# Reading a minibinder interface on a bleomycin resistance protein

The target was a bleomycin resistance protein from Alphaproteobacteria, a member of a family known for sequestering the antibiotic bleomycin. The site lay mostly along its beta strands, where aliphatic and aromatic side chains sit among charged ones.

Target sequence: MLNSVCPILPSRDFDATSAFYDLLSFREVARFDAEGYLILVRDNVEIHFFNHPQHDSEASEHGAFVRVEDAMDLSESFGPLNLRTEGIPRFAKAENKPWGVCELEIVDPDGNLLRMGHIVDEE

Starting minibinder, 69 residues: SNSKKLKLTITLTDAAGEEHIFEATLREDESVSLKTAESVAYEAYRKKIGYDDSPDNEIVKLSHTVEEL

A model of the two together, with the target as the first chain:
Amino acid sequence: MLNSVCPILPSRDFDATSAFYDLLSFREVARFDAEGYLILVRDNVEIHFFNHPQHDSEASEHGAFVRVEDAMDLSESFGPLNLRTEGIPRFAKAENKPWGVCELEIVDPDGNLLRMGHIVDEE
Amino acid sequence: SNSKKLKLTITLTDAAGEEHIFEATLREDESVSLKTAESVAYEAYRKKIGYDDSPDNEIVKLSHTVEEL
């Protein structure tokens, strides 16, 4: 039986990463400076980061899909933050996708793509 | 901001009796389980020894301490 997974994503600067995710209501819960490891948590979601100062944010293909209860409500909660809608970092509002998922997109300062969505029941 | 910080110190003792120390900064008593932090330390240890499976490298004891910063 598998239970859960914690993404392990690159970060060029843990302070920048922690500050960005704090806007999204994540909390920094542990940092190992010598080993270059960072752990952030929101609700039941735990994301890990490894320090990679040479990371190319423009070419990154790292990411994760985060299953959420209601992507529309979550998207609305991010609205007041006035996040950028283009470039890196950025936020794209939740949309019903053709493949039956309602999802929003977050690109963090290192180019990691977080798709946060829930399955939309078909008629 | 000005949240209270804690220092977690994890000690791994190998079969040869050598102690390996790993430190983390935590924010308050926090949702990351001790087991998660110990897992991070164990992986760092494995990297340090180059993933060498020699019996002397087996971890036989794991302990920790927490203190306010």

The binder met this site with its second strand, its first helix and the loop between them. Each design below made one or two swaps in the current lead, meaning the best variant so far, and was compared with it. All structures and outcomes here were computed rather than measured, so they are plausible predictions that remain untested.

## 1. A37L

The swap A37L, in the binder's first helix, was predicted to improve binding greatly. Alanine had only grazed target F32, whereas leucine rested against the ring. The longer side chain probably filled a gap and buried more hydrophobic surface. This design became the current lead.

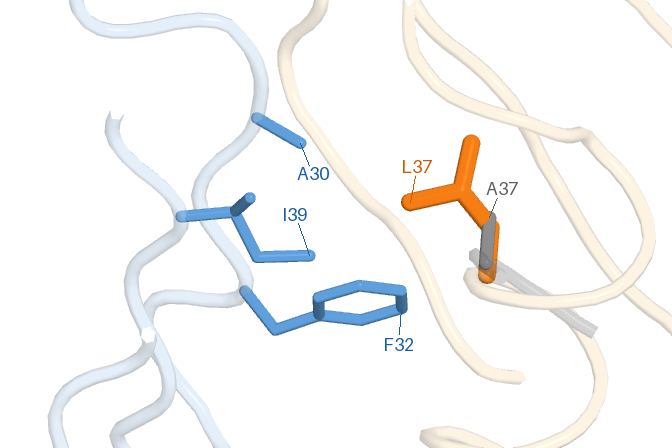
Binder swap A37L, with the old side chain in gray, the new one in orange and target A30, F32 and I39 in blue. These views use one predicted model apiece and draw its polar contacts as dashes; the text goes by what most predictions agree on, which may be fewer bonds.

## 2. L26I and E30G

Together, L26I in the second strand and E30G in the loop were predicted to improve binding. Isoleucine kept leucine's contact with target A30, while glycine gave up glutamate's contacts with target R27 and V29.

Nearby, binder R27 gained a hydrogen bond to the backbone of target E28 and a contact with target V29, and binder D29 formed a salt bridge with target R27. Glycine may have let the loop settle differently, but neither swap was tested alone. Both were carried forward.

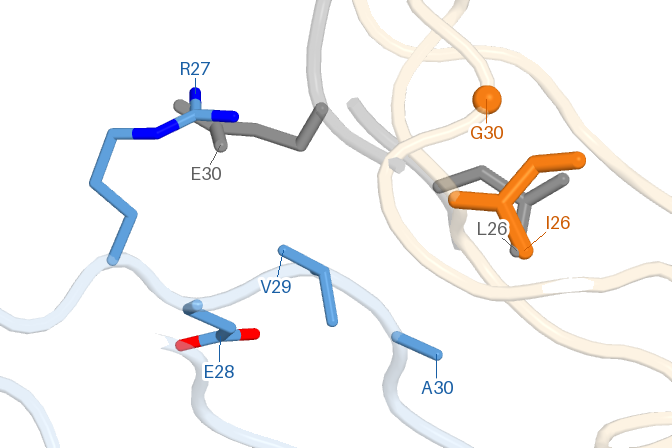
Binder swaps L26I and E30G beside target R27, E28, V29 and A30.

## 3. E23L

Predicted binding was essentially unchanged by E23L in the second strand. Glutamate and leucine alike only skimmed target R31, F32, D33 and E35, which suggests that this side chain contributed little. Binder I10 picked up a contact with target F32 to no evident benefit, and the current lead stayed.

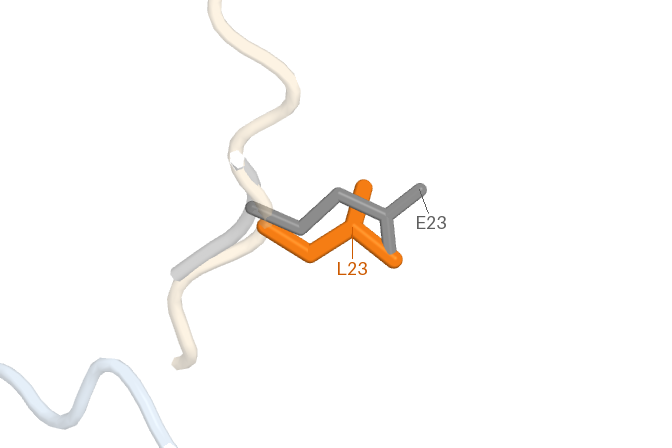
Binder swap E23L, with no target residue near enough to be drawn.

## 4. F22Y and S31N

Pairing F22Y in the second strand with S31N in the loop was predicted to improve binding. Tyrosine lay against target E35, as phenylalanine had. Asparagine traded serine's contact with target V29 for one with V41, and it hydrogen-bonded to the backbone of target D43.

That bond could help anchor the loop, although this design alone could not separate the two swaps. Both joined the current lead.

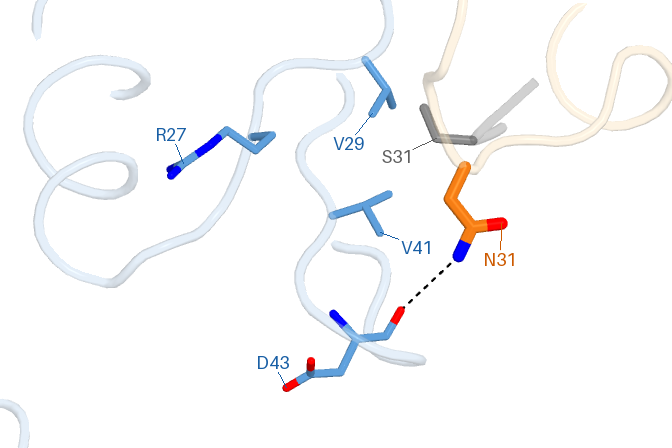
Binder swap S31N near target R27, V29, V41 and D43.

## 5. I26R and N31L

The combination of I26R and N31L was predicted to impair binding severely. Isoleucine had sat against target A30, but arginine scarcely reached A30 or V29. In the loop, leucine touched target V29 and lost asparagine's contact with V41 and bond to D43.

Each swap plausibly cost something, as one put a charge on a nonpolar patch and the other removed a hydrogen-bonding group. A new contact between binder L37 and target A30 did not compensate.

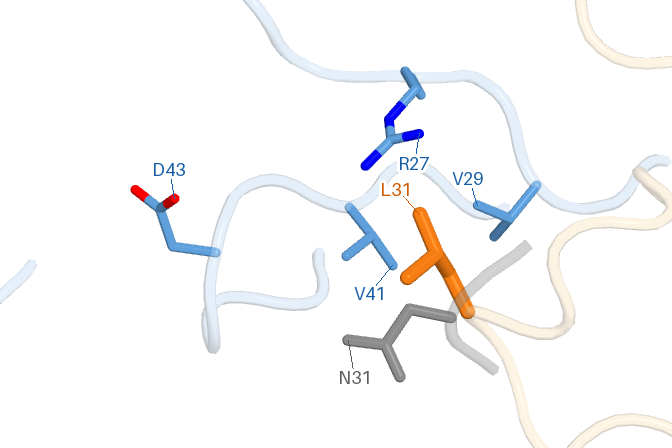
Binder swap N31L with target R27, V29, V41 and D43.

## 6. T36W and V40Y

Two helix swaps, T36W and V40Y, were predicted to impair binding sharply. Threonine had only brushed the target, while tryptophan leaned on its Y37, I39 and H48. Tyrosine kept valine's contacts with target F32 and Y37 and added E35.

Elsewhere, however, binder V32 lost target I39 and binder A44 lost target E35. The large rings may have propped the helix out of position, so that their new contacts came at the expense of the overall fit.

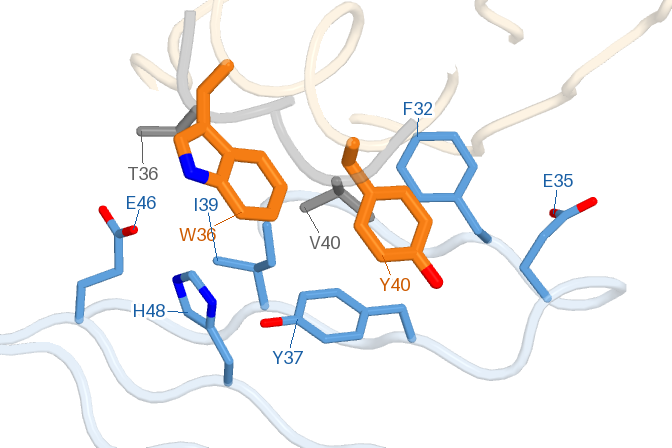
Binder swaps V40Y and T36W among target F32, E35, Y37, I39, E46 and H48.

## 7. Y22K and V32R

With Y22K and V32R, binding was predicted to be greatly impaired. Lysine stayed against target E35 and formed a salt bridge with it. Arginine, in the loop, formed another with target E46 and kept valine's contact with I39, but lost V29.

Exposed salt bridges often gain little, because both partners must shed water to pair. Here they probably failed to repay the loss of an aromatic ring and a compact hydrophobic side chain.

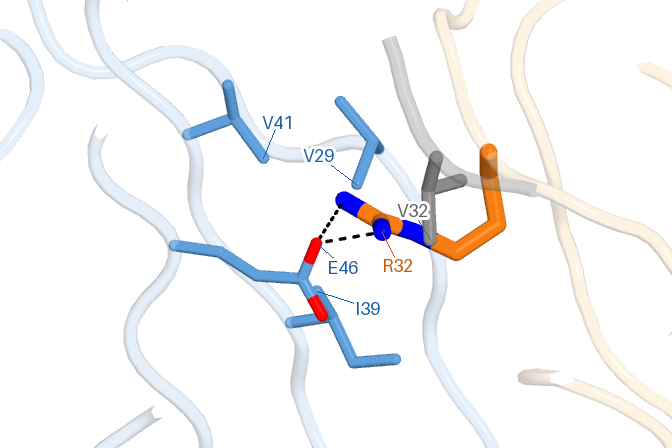
Binder swap V32R beside target V29, I39, V41 and E46.

## 8. Y22I and V32E

Introducing Y22I and V32E was predicted to impair binding. Isoleucine kept the contact with target E35 and also reached F32. Glutamate still touched target V29, but it lost I39 and brought its negative charge close to target E46. Repulsion and poorer packing are likely explanations, though removing the ring at binder position 22 may also have mattered.

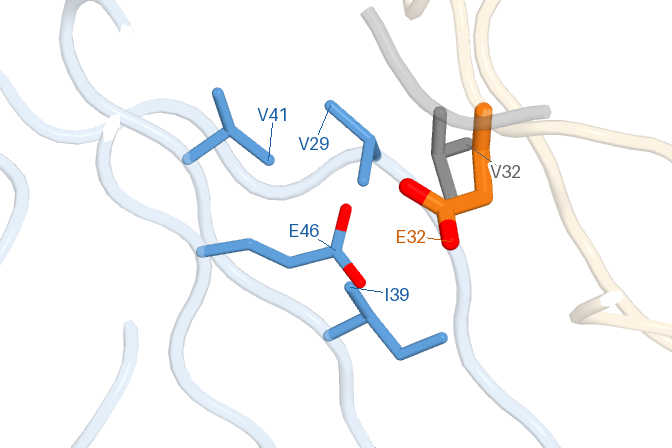
Binder swap V32E beside target V29, I39, V41 and E46.

## 9. E23Q and V32L

The swaps E23Q and V32L were predicted to impair binding. Glutamine, like glutamate, stayed at the fringe of the interface. Leucine retained valine's contacts with target V29 and I39 and extended to E46.

Since position 23 had tolerated a swap in design 3, V32L was the likelier cause. The contacts gave no clear reason, but leucine may have crowded the space or shielded target E46 from water.

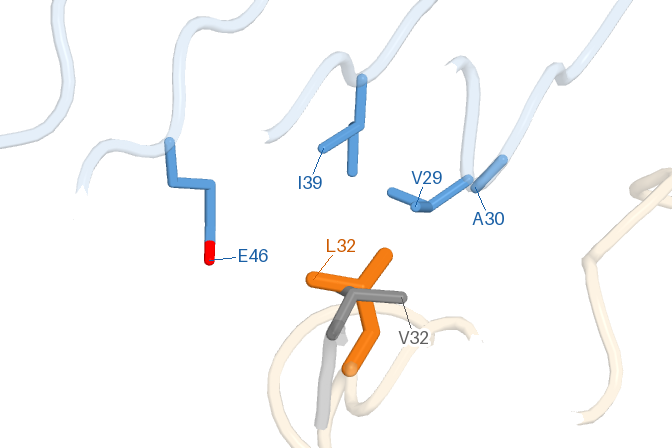
Binder swap V32L with target V29, A30, I39 and E46.

## 10. I26F

On its own, I26F was predicted to impair binding. Both side chains reached from the binder's strand to target A30, so the contacts did not explain the difference. A broad, rigid ring may simply have fitted this spot less well than a branched aliphatic side chain.

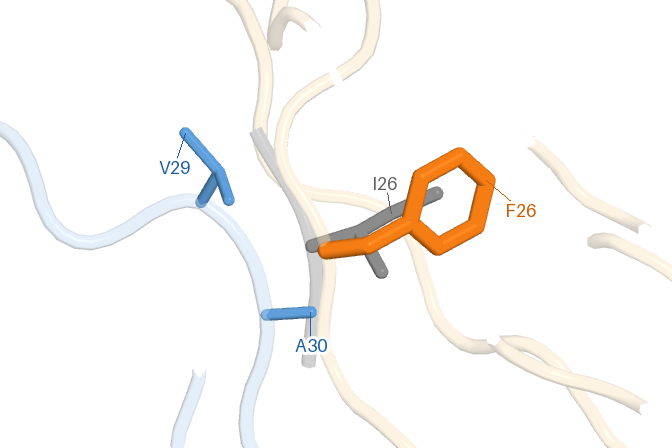
Binder swap I26F next to target V29 and A30.

## 11. L37Y and V40I

Changing the helix with L37Y and V40I was predicted to impair binding. Tyrosine kept leucine's contact with target F32 and spread to A30 and I39. Isoleucine met target F32 and Y37, just as valine had.

Meanwhile, binder V32 lost its contact with target V29. As in design 6, extra bulk on the helix may have disturbed the neighboring loop, though neither swap could be singled out.

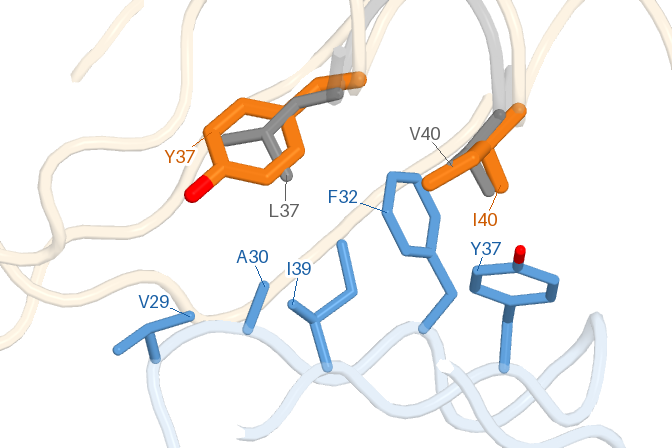
Binder swaps L37Y and V40I among target V29, A30, F32, Y37 and I39.

## 12. R27Y and L37A

Binding was predicted to be impaired by R27Y in the binder's strand together with L37A. In the current lead, binder R27 shared a backbone hydrogen bond with target V29. Tyrosine lay against target E28 and V29 and hydrogen-bonded to E28.

Alanine hardly reached target F32, and binder V32 shifted from target I39 to A30. Given design 1, losing the leucine was the probable cause, while the tyrosine's own effect remained unclear.

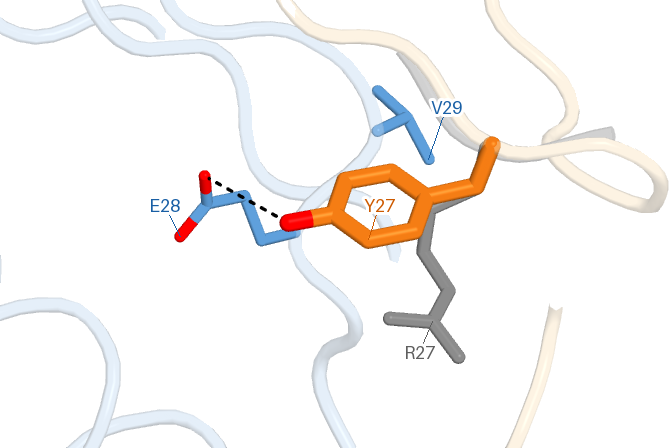
Binder swap R27Y alongside target E28 and V29.

## 13. G30A and L37A

Combining G30A with L37A was predicted to impair binding heavily. Alanine in the loop made firmer contact with target V29 than glycine had, but alanine in the helix again left target F32 almost untouched. Binder R27 also came close to the like-charged target R27.

The missing leucine probably explained much of the drop. Charge repulsion or the loss of glycine's backbone freedom may have added to it.

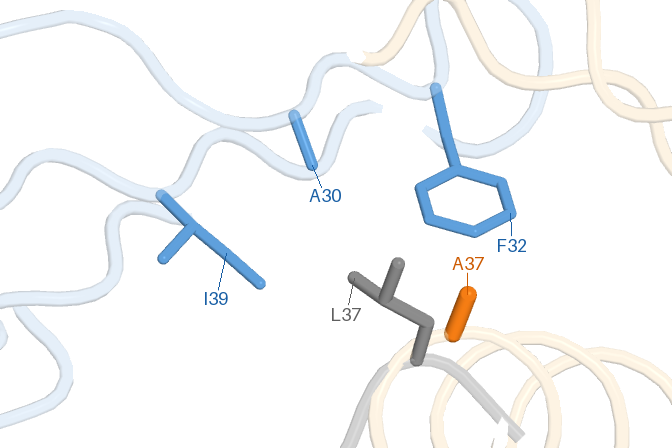
Binder swap L37A with target A30, F32 and I39.

## 14. A16G and Y22F

The pair A16G and Y22F was predicted to leave binding about the same. Binder position 16 sat in a loop with no lasting target contact before or after, and phenylalanine took tyrosine's place against target E35.

The tyrosine hydroxyl therefore seemed dispensable, which points to S31N as the likelier source of the gain in design 4. The current lead was retained.

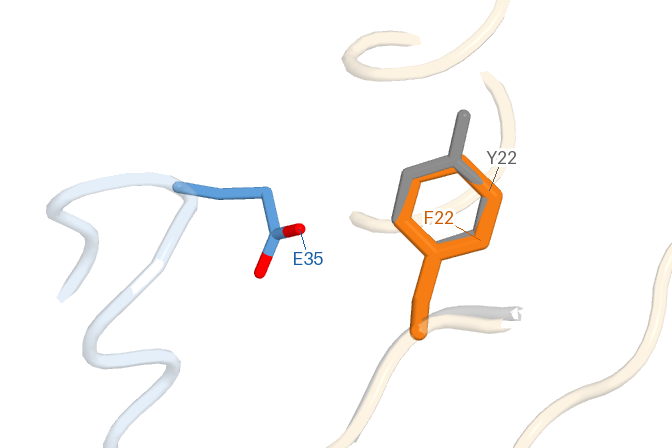
Binder swap Y22F next to target E35.

## 15. N31F and T36Y

Placing rings in the loop and helix, through N31F and T36Y, was predicted to impair binding greatly. Phenylalanine still touched target V41 but could not reproduce asparagine's bond to the D43 backbone. Tyrosine went beyond threonine's glancing contacts to rest on target H48 and hydrogen-bond with it, and binder I10 reached target F32.

The lost loop anchor, the added bulk or both apparently outweighed those gains.

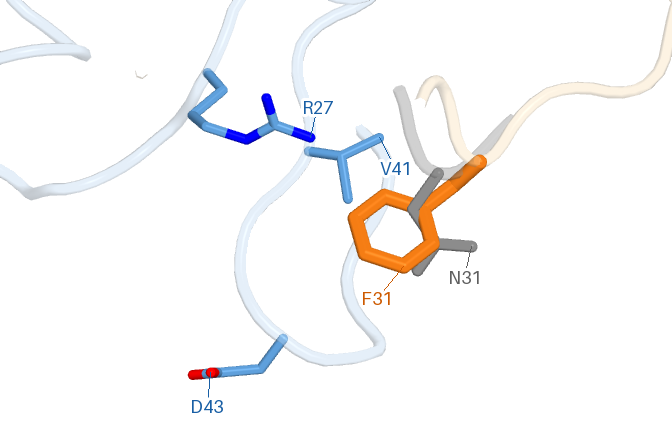
Binder swap N31F near target R27, V41 and D43.

## 16. Y22E and L37M

A design carrying Y22E and L37M was predicted to impair binding severely. Glutamate stayed against target E35, setting two negative charges side by side. Methionine kept leucine's contact with target F32 and added A30.

Binder K48 gained a salt bridge with target E35, but binder V32 lost both target V29 and I39. Repulsion at the strand and looser packing at the loop could each have contributed.

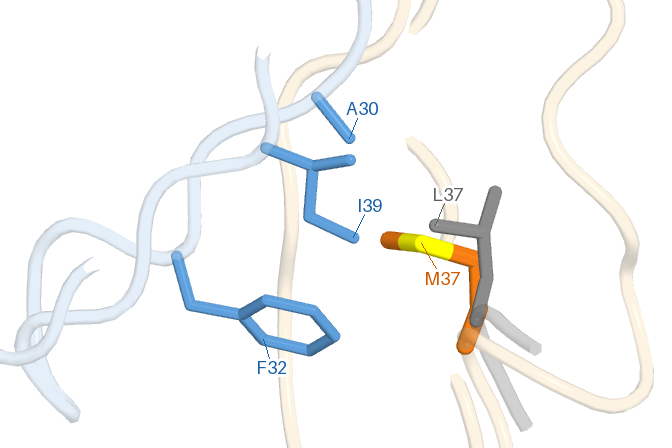
Binder swap L37M with target A30, F32 and I39.

## 17. Y22Q and V32Y

Made together, Y22Q and V32Y were predicted to impair binding by a wide margin. Glutamine maintained the contact with target E35, though without a ring's flat surface. The new tyrosine touched target V29 but lost valine's contact with I39, perhaps because it was too large to sit between them. Binder I10 met target F32, which did not offset these changes.

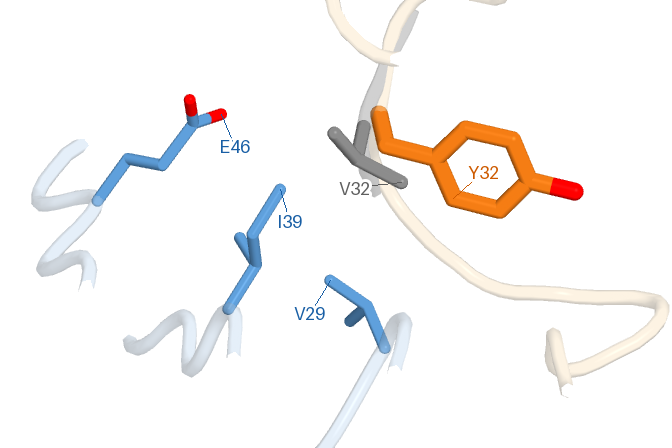
Binder swap V32Y beside target V29, I39 and E46.

## 18. N31V and T36L

The swaps N31V and T36L were predicted to impair binding. Valine preserved the contact with target V41 but lacked the bond to D43, and leucine settled against target H48, which threonine had only grazed.

Every nonpolar replacement for binder N31 lost that bond and fared worse. This suggests that the bond mattered, although each replacement came with a second swap.

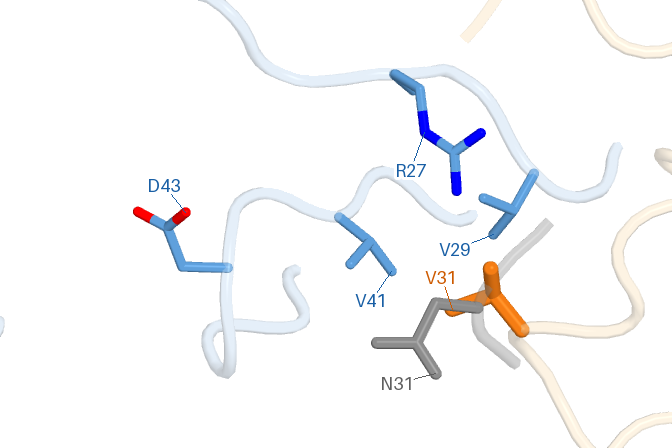
Binder swap N31V near target R27, V29, V41 and D43.

## The best design and what the target wants

Design 4 was the best overall, carrying F22Y, L26I, E30G, S31N and A37L. These swaps together were predicted to improve binding greatly over the start, and the interface was modelled with confidence.

Final sequence: SNSKKLKLTITLTDAAGEEHIYEATIREDGNVSLKTLESVAYEAYRKKIGYDDSPDNEIVKLSHTVEEL

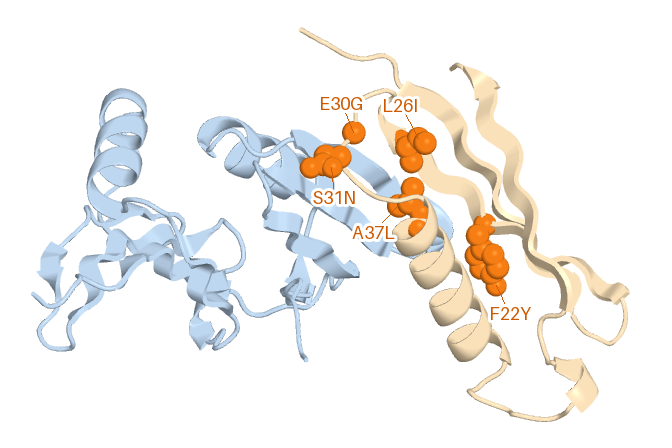
The whole final complex, with the target in pale blue, the binder in pale orange and the side chains that differ from the start as orange spheres.

The predictions favor a binder that pairs a strand with the target's, through backbone bonds from binder T25 and R27 to target R31 and V29, and covers target F32 with modest hydrophobic side chains. Leucine at binder position 37 has the clearest support, with binder A24 and V40 sharing the same ring.

Along the binder's strand, they favor an aliphatic residue such as isoleucine at 26, over target A30, and tyrosine or phenylalanine at 22, against target E35. In its loop, they favor asparagine at 31 for the bond to target D43, valine at 32 for target V29 and I39, and possibly glycine at 30.

The predictions argue against charges at binder positions 22, 26 and 32, anything larger than valine at 32, alanine at 37, and added rings at 26 or 31 or on the helix at 36, 37 and 40. Most of those warnings rest on paired swaps, but together they suggest that this target prefers a close fit to extra bulk or salt bridges.